# Designing a minibinder for a DUF3168 protein

The target is a DUF3168 domain-containing protein from Bacillales.

Target sequence: MARKTALWPLQVAIFQRLSNDATVTSLVSGVFDHVPSNQPFPYIRIGEPIKEPFTDKTSNGEEVSLVIHTWSDAMGKKQSYDIIEAAENALYGQPLSLSSGFSIVKMDEPRSQVFDDIDGKTNHGVIRVKFWIK

Starting binder sequence: GPEIFLLKARINLARIREKLARGESGRAEEYLLDAMPDLNDLKRELKASRGEERERRARAVAEIREILLEARRLLDEYRARQ

Co-folded model of the target and the binder:
Amino acid sequence: MARKTALWPLQVAIFQRLSNDATVTSLVSGVFDHVPSNQPFPYIRIGEPIKEPFTDKTSNGEEVSLVIHTWSDAMGKKQSYDIIEAAENALYGQPLSLSSGFSIVKMDEPRSQVFDDIDGKTNHGVIRVKFWIK
Amino acid sequence: GPEIFLLKARINLARIREKLARGESGRAEEYLLDAMPDLNDLKRELKASRGEERERRARAVAEIREILLEARRLLDEYRARQ
């Protein structure tokens, strides 16, 4: 029996949760895996998931992390922090349902920061999330 | 000095290329993101410096920006082919 991975189910679940959250959608022009050309700020991009190496072989699950990006051209970082708070609440406040028979056992508390992007003008927010999935 | 940050940025670019060659774009992006606080820190140090120290830091900041823009271009190209 081949083992399946939860990478895609997780990405879909995160996309759906953020895209359907009323607070998030009130704050951004869109939530994307692939951002369209000329997308108006602010917006969210969901990064590619990373399967973490297991250090404990007693588990039959996967440890998966990913980054959620926020992009803003507002003066100051408030807009970015508001978007981050909304996204974290949407993801951390209620359990995500996964397709294909997977379930999330645990979500670590998200870790986030905002910095000036490479151009020195755009605010780039980063939300690091980690899940244990079986 | 600023030269160590420049070396680190060059190493990160090489790691990004390696990860993208293996299809590990999430991991590659982590290397790019890990470098961003260093760039921000160097910019702050540049503003507080004078003379030859300022010139050395300005050159390092400019070179690191070019390295990180190249890394982002590689990530964008990889995603466009997916």

Every structure and binding effect here is a computer prediction, not a measurement.

## Helix 2 against the target's sheet

What happens with E30V, when the binder's E30, on helix 2, rests against target I50 and forms a salt bridge with target R128? Predicted affinity is about the same, and the starting design remains the running best. The valine only grazes target I50, V67 and R128. The salt bridge may be worth little, as is common when water competes for exposed charges.

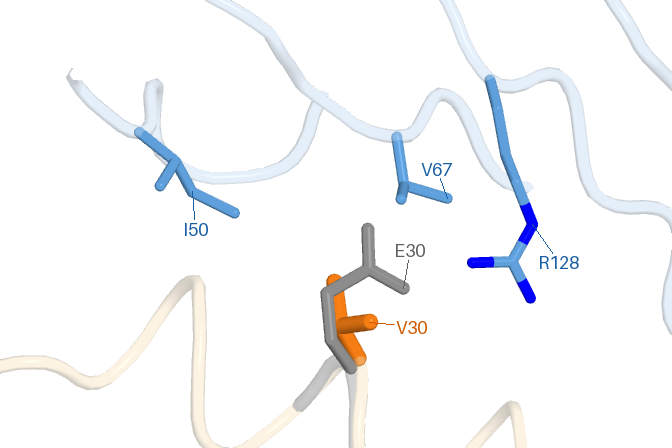
E30V beside target I50, V67 and R128, with the old side chain gray, the new one orange and target residues blue. These views use one predicted model apiece and draw its polar contacts as dashes; the text follows the consensus of the predictions, so the two can differ.

Suppose that same glutamate changes through E30Q, while L68K and L69F replace two helix 3 leucines that lean on target I118: what then? The modelled interface deteriorates sharply, and the binder can no longer be placed reliably. Putting a charged lysine against a nonpolar isoleucine is a plausible cause, though the three changes cannot be separated.

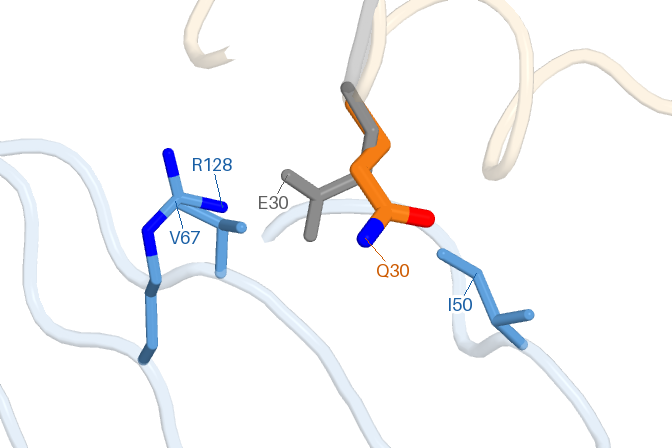
E30Q laid onto the earlier design's pose, with target I50, V67 and R128.

How do L6V, L33I and P37L fare, given that binder L6 has no lasting target contact, L33 sits on target V67, H69 and V126, and P37 just brushes target Q113? The modelled interface improves, and this becomes the running best.

Binder I33 keeps the leucine's partners and adds target F115, while L37 settles against target Q113 and F115. Binder V6, on helix 1, stays out of the interface, and M36 loses touch with target D117. Fuller burial of the target's phenylalanine probably helps, as may removing a proline from a helix, but no single change can claim the gain.

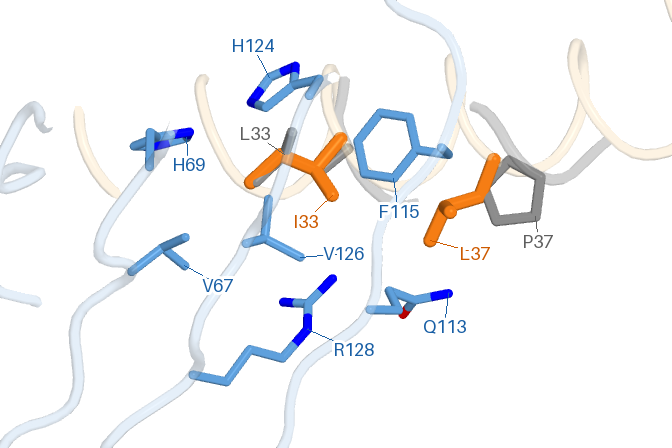
L33I and P37L among target V67, H69, Q113, F115 and V126.

## Charged and nonpolar contacts along helices 2 and 3

Binder E29 pairs with target R45 and hydrogen-bonds to target H69. On helix 3, R72 pairs with target D117 and lies against target I118, while R79 pairs with target E48. What follows from E29D, R72E and R79P? Predicted affinity is far lower.

The aspartate keeps both partners. Binder E72 touches target W71 and I118 but brings a negative charge close to target D117, and P79 merely skims target H34. Charge repulsion, lost salt bridges and a proline in helix 3 could all contribute.

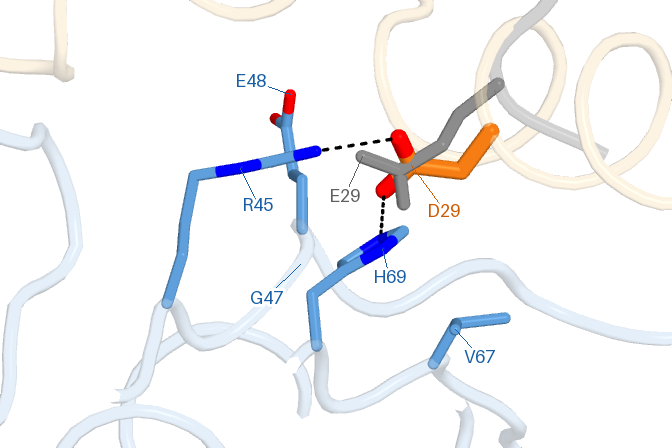
E29D with target R45, E48 and H69.

What about G26K, E30K and L37V, where binder G26 hardly reaches target E48 and I50, E30 meets target I50 and R128, and L37 covers target Q113 and F115? The variant scores far below the running best and has no dependable bound arrangement. With no contacts to inspect, we can only suspect that K30 repels target R128, or that the shorter valine leaves target F115 less covered.

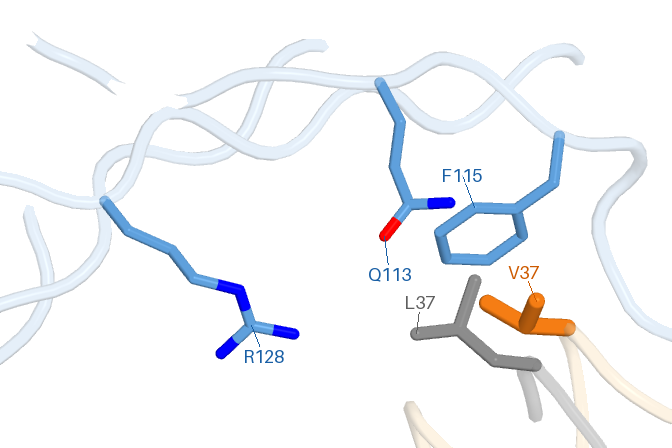
L37V near target Q113, F115 and R128.

Binder N40 touches target F115 and hydrogen-bonds to the backbone of target D116. What if N40V comes with R72A and R79P, replacing the arginines paired with target D117 and E48? The predicted effect is strongly negative. Binder V40 retains only target F115, A72 scarcely reaches target I118, and P79 has no steady partner. Both trials that remove these two arginines fare badly, which suggests that helix 3 needs their contacts, freedom from proline, or both.

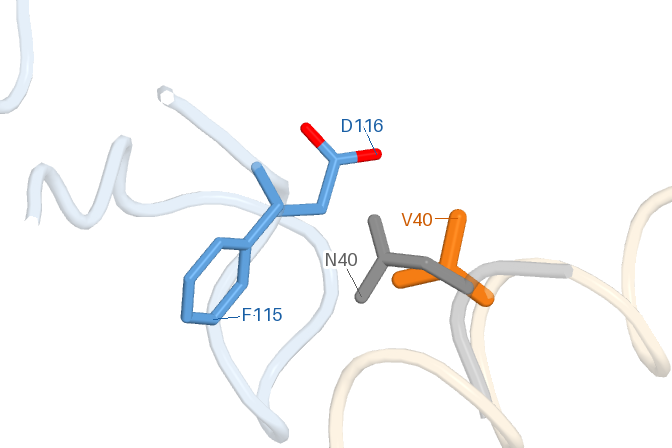
N40V next to target F115 and D116.

Binder I33 nestles among target V67, H69, F115 and V126, R65 hydrogen-bonds to the backbone of target I118, and R72 pairs with target D117. How does the design respond to I33Y, R65W and R72K? The combination is computed to be highly unfavorable, and the binder's placement becomes uncertain. Tyrosine may be too large for the space on the sheet, although either lost arginine could matter as much.

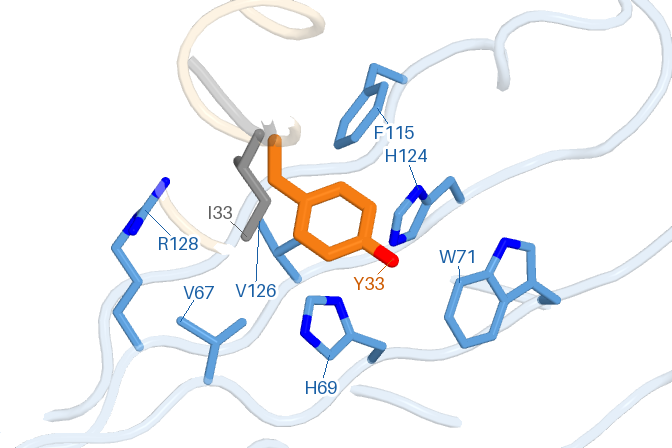
I33Y amid target V67, H69, F115 and V126.

## Around target E48 and H69

What does E29D do alone, when binder E29 pairs with target R45, both touches and hydrogen-bonds to target H69, and sits near the like charge of target E48? Predicted affinity is higher, and the change joins the running best.

The aspartate keeps the hydrogen bond and its acidic neighbor but gives up the salt bridge and the packing, while binder S25 now meets target E48. Perhaps a shorter side chain lets the helix seat better, though the contacts do not clearly explain the gain. The earlier setback involving E29D now points toward R72E and R79P.

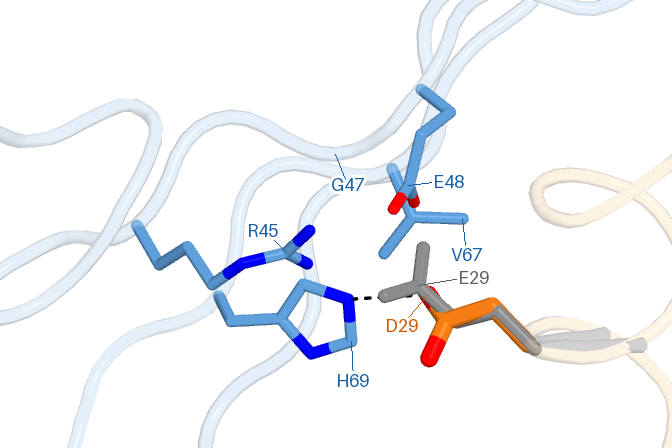
E29D beside target R45, E48, V67 and H69.

And if D29Y puts an aromatic ring in place of the aspartate that hydrogen-bonds to target H69? The modelled interface deteriorates. The tyrosine lies against that histidine without the hydrogen bond. Binder E30 gains a salt bridge to target R128, but binder S25 and R79 both lose their hold on target E48. The bulkier ring probably shifts this end of the interface.

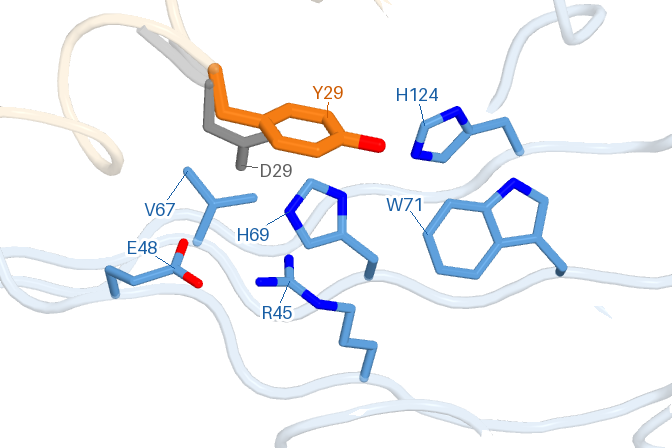
D29Y with target R45, E48, H69 and W71.

## The loops flanking the sheet

Binder S25 touches target E48, N40 meets target F115 and D116, and R72 engages target D117 and I118. Where do S25N, N40H and R72F lead? Predicted affinity is much lower, and no trustworthy binding pose emerges. Phenylalanine cannot replace the arginine's salt bridge, a suspect consistent with the earlier changes at position 72, though again not isolated.

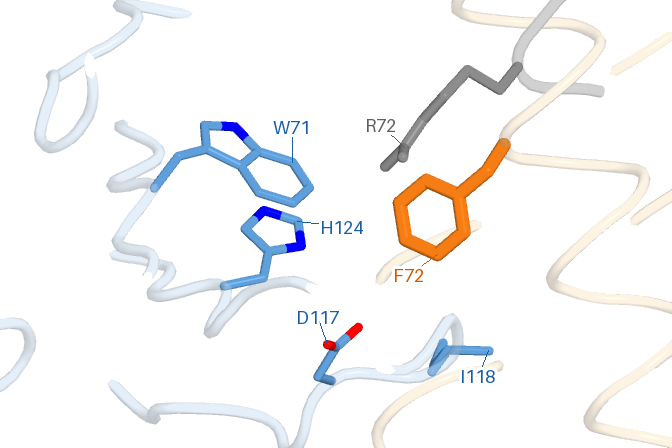
R72F near target W71, D117, I118 and H124.

What comes of R27K, E30N and D34M, when binder R27 pairs with target E52, E30 rests on target I50 close to that same acid, and D34 pairs with target R128? The variant scores about level with the running best and is not kept. Binder K27 touches target I50 without a salt bridge, N30 hydrogen-bonds to target R128, and M34 finds no steady partner. Either the two salt bridges add little, or the new hydrogen bond and reduced repulsion offset their loss.

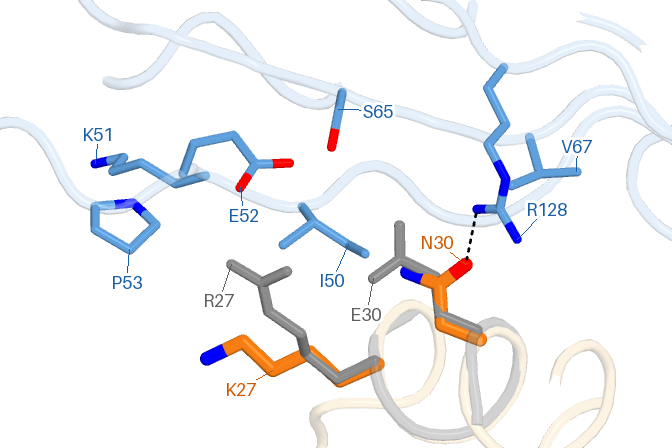
E30N and R27K with target I50, E52 and R128.

Next come three larger side chains, replacing binder S25 at target E48, N40 at target F115 and D116, and L69 at target I118. What do S25R, N40Y and L69W bring? The predicted effect is negative.

Yet binder R25 forms a salt bridge with target E48, Y40 hydrogen-bonds to target K77 instead of the D116 backbone, and W69 spans target I118 and D119. These contacts do not explain the decline, and they show that added contacts need not mean higher predicted affinity.

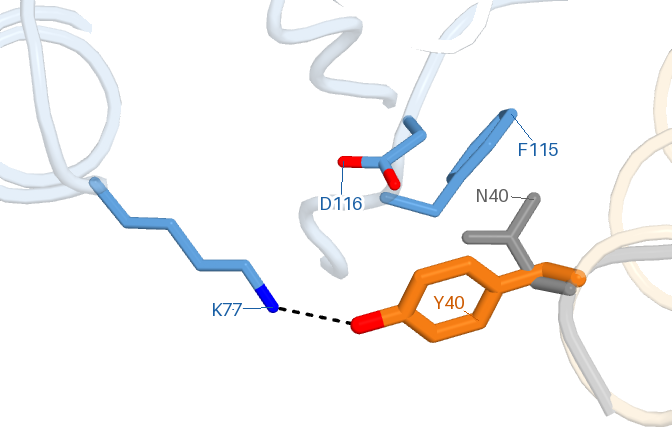
N40Y beside target K77, F115 and D116.

How about E30Q, N40T and R72Q, which alter the binder's contacts with target I50, with target F115 and D116, and with target D117 and I118, respectively? The set is computed to be unfavorable. Binder Q30 stays on target I50, but T40 and Q72 make only glancing contact, and binder K43 loses a salt bridge to target D116. A looser hold on the target's D116–I118 loop is the likely reason.

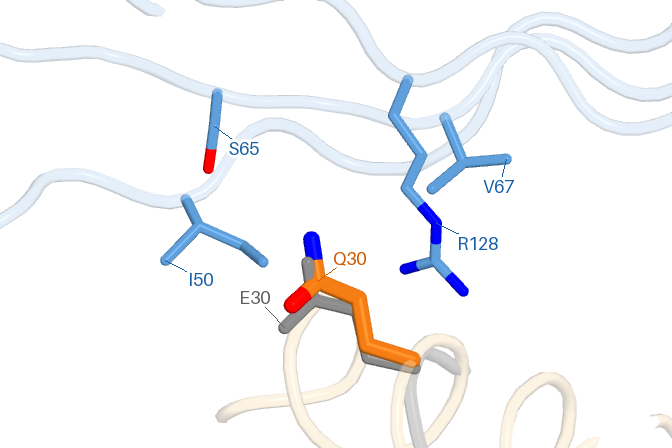
E30Q among target I50, S65, V67 and R128.

## Target F115 and the surrounding surface

Binder S25 touches target E48, M36 lies across target F115, I118 and H124, and I64 has no lasting target contact. What should we expect from S25A, M36I and I64V? The variant scores above the running best and takes its place.

Binder A25 still meets target E48, and V64 remains outside the interface. Binder I36 keeps target F115 and I118 while trading target H124 for D117. Meanwhile, binder D34 and K43 lose their salt bridges. A compact, less flexible isoleucine may fit the loop better, and alanine may steady the helix, but their shares are unknown.

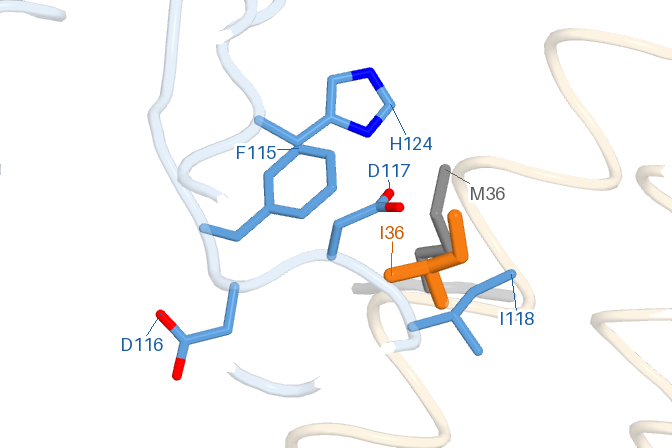
M36I with target F115, D117, I118 and H124.

What does N40V do by itself, replacing the asparagine that hydrogen-bonds to the backbone of target D116? The predicted effect is roughly neutral, so N40 stays. The valine only brushes target F115 and D116. That hydrogen bond seems dispensable here, which suggests that R72A and R79P drove the earlier loss involving N40V, although the surrounding design has since changed.

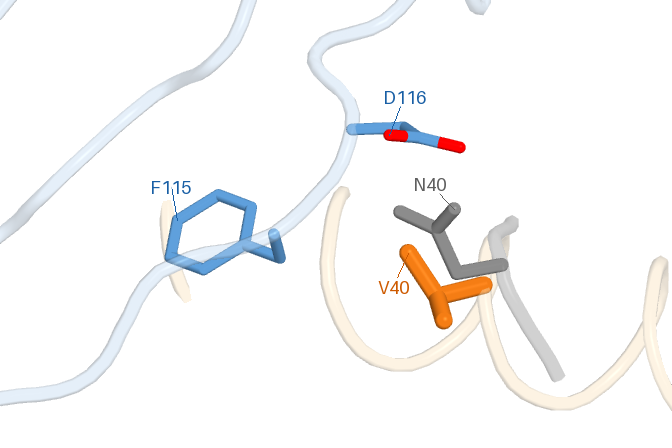
N40V alongside target F115 and D116.

Binder R27 pairs with target E52, E30 touches target I50, and I36 fits against target F115, D117 and I118. What is the result of R27H, E30D and I36E? The modelled interface deteriorates greatly. Binder H27 loses the salt bridge, while D30 gains one with target R128. Binder E36 hydrogen-bonds to target H124, but its charge now lies against nonpolar side chains and near target D117. That placement plausibly costs more than the new bonds return.

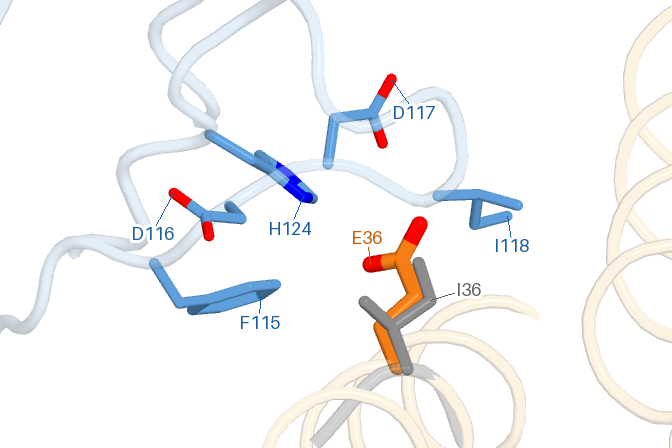
I36E amid target F115, D117, I118 and H124.

What if A25S, I33L and I36M restore the starting residues where binder A25 meets target E48, I33 covers the sheet around target V67 and H69, and I36 meets target F115, D117 and I118? Predicted affinity is far lower.

Binder S25 hydrogen-bonds to target E48, L33 loses target H69, and M36 shifts from target D117 back to H124. Since binder V6, D29, L37 and V64 remain, at least one of the three reverted positions matters. Side-chain shape at 33 and 36 is a reasonable explanation, as both stay nonpolar.

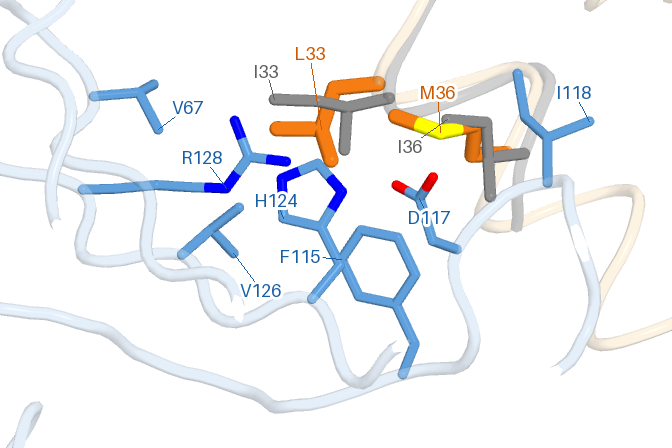
I33L and I36M with target V67, F115, I118, H124 and V126.

How do D29R, E30Y and K43A play out, given that binder D29 hydrogen-bonds to target H69, E30 rests on target I50, and K43 only skims the loop around target I118? They are computed to be very unfavorable, leaving no reliable pose, and are not kept. Arginine at 29 may be too long, in keeping with the glutamate and tyrosine results, or may repel target R45; the other changes could also contribute.

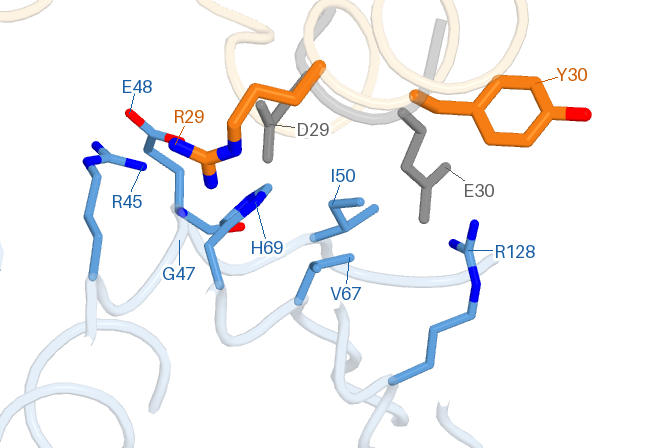
D29R and E30Y laid onto the earlier design's pose, with target R45, E48, I50, H69 and R128.

## The whole interface

The best design overall carries L6V, S25A, E29D, L33I, M36I, P37L and I64V. It scores far above the start, and its interface is predicted with confidence.

Final binder sequence: GPEIFVLKARINLARIREKLARGEAGRADEYLIDAILDLNDLKRELKASRGEERERRARAVAEVREILLEARRLLDEYRARQ

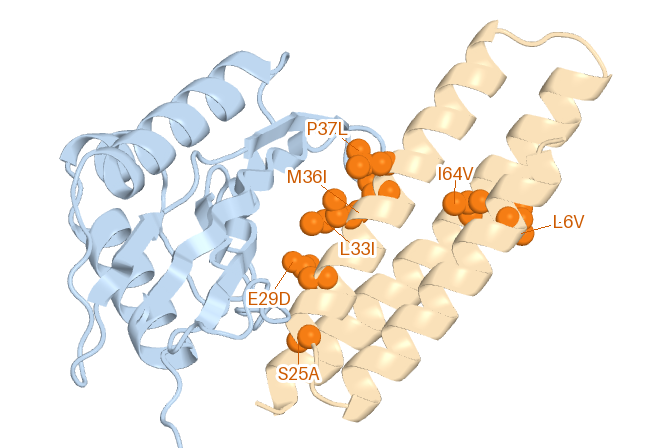
The final complex, with the target pale blue, the binder pale orange and side chains that differ from the start as orange spheres.

The predictions favor a nonpolar center on binder helix 2: isoleucine at 33 over target V67, H69, F115 and V126, isoleucine at 36 against target F115 and I118, and leucine at 37 on target Q113 and F115. Beside it, they favor a short aspartate at 29 that hydrogen-bonds to target H69, the only gain traced to a single change, and a small residue at 25.

On helix 3, they favor keeping binder R65, L68, L69 and R72 around target I118, with R72 paired to target D117 and R79 to target E48, although this evidence comes from combined changes. Binder positions 27, 30, 34 and 40 tolerate some substitution. The models argue against bulk at 29 or 33, acids at 36 or 72 near target D117, and proline within the binding helices.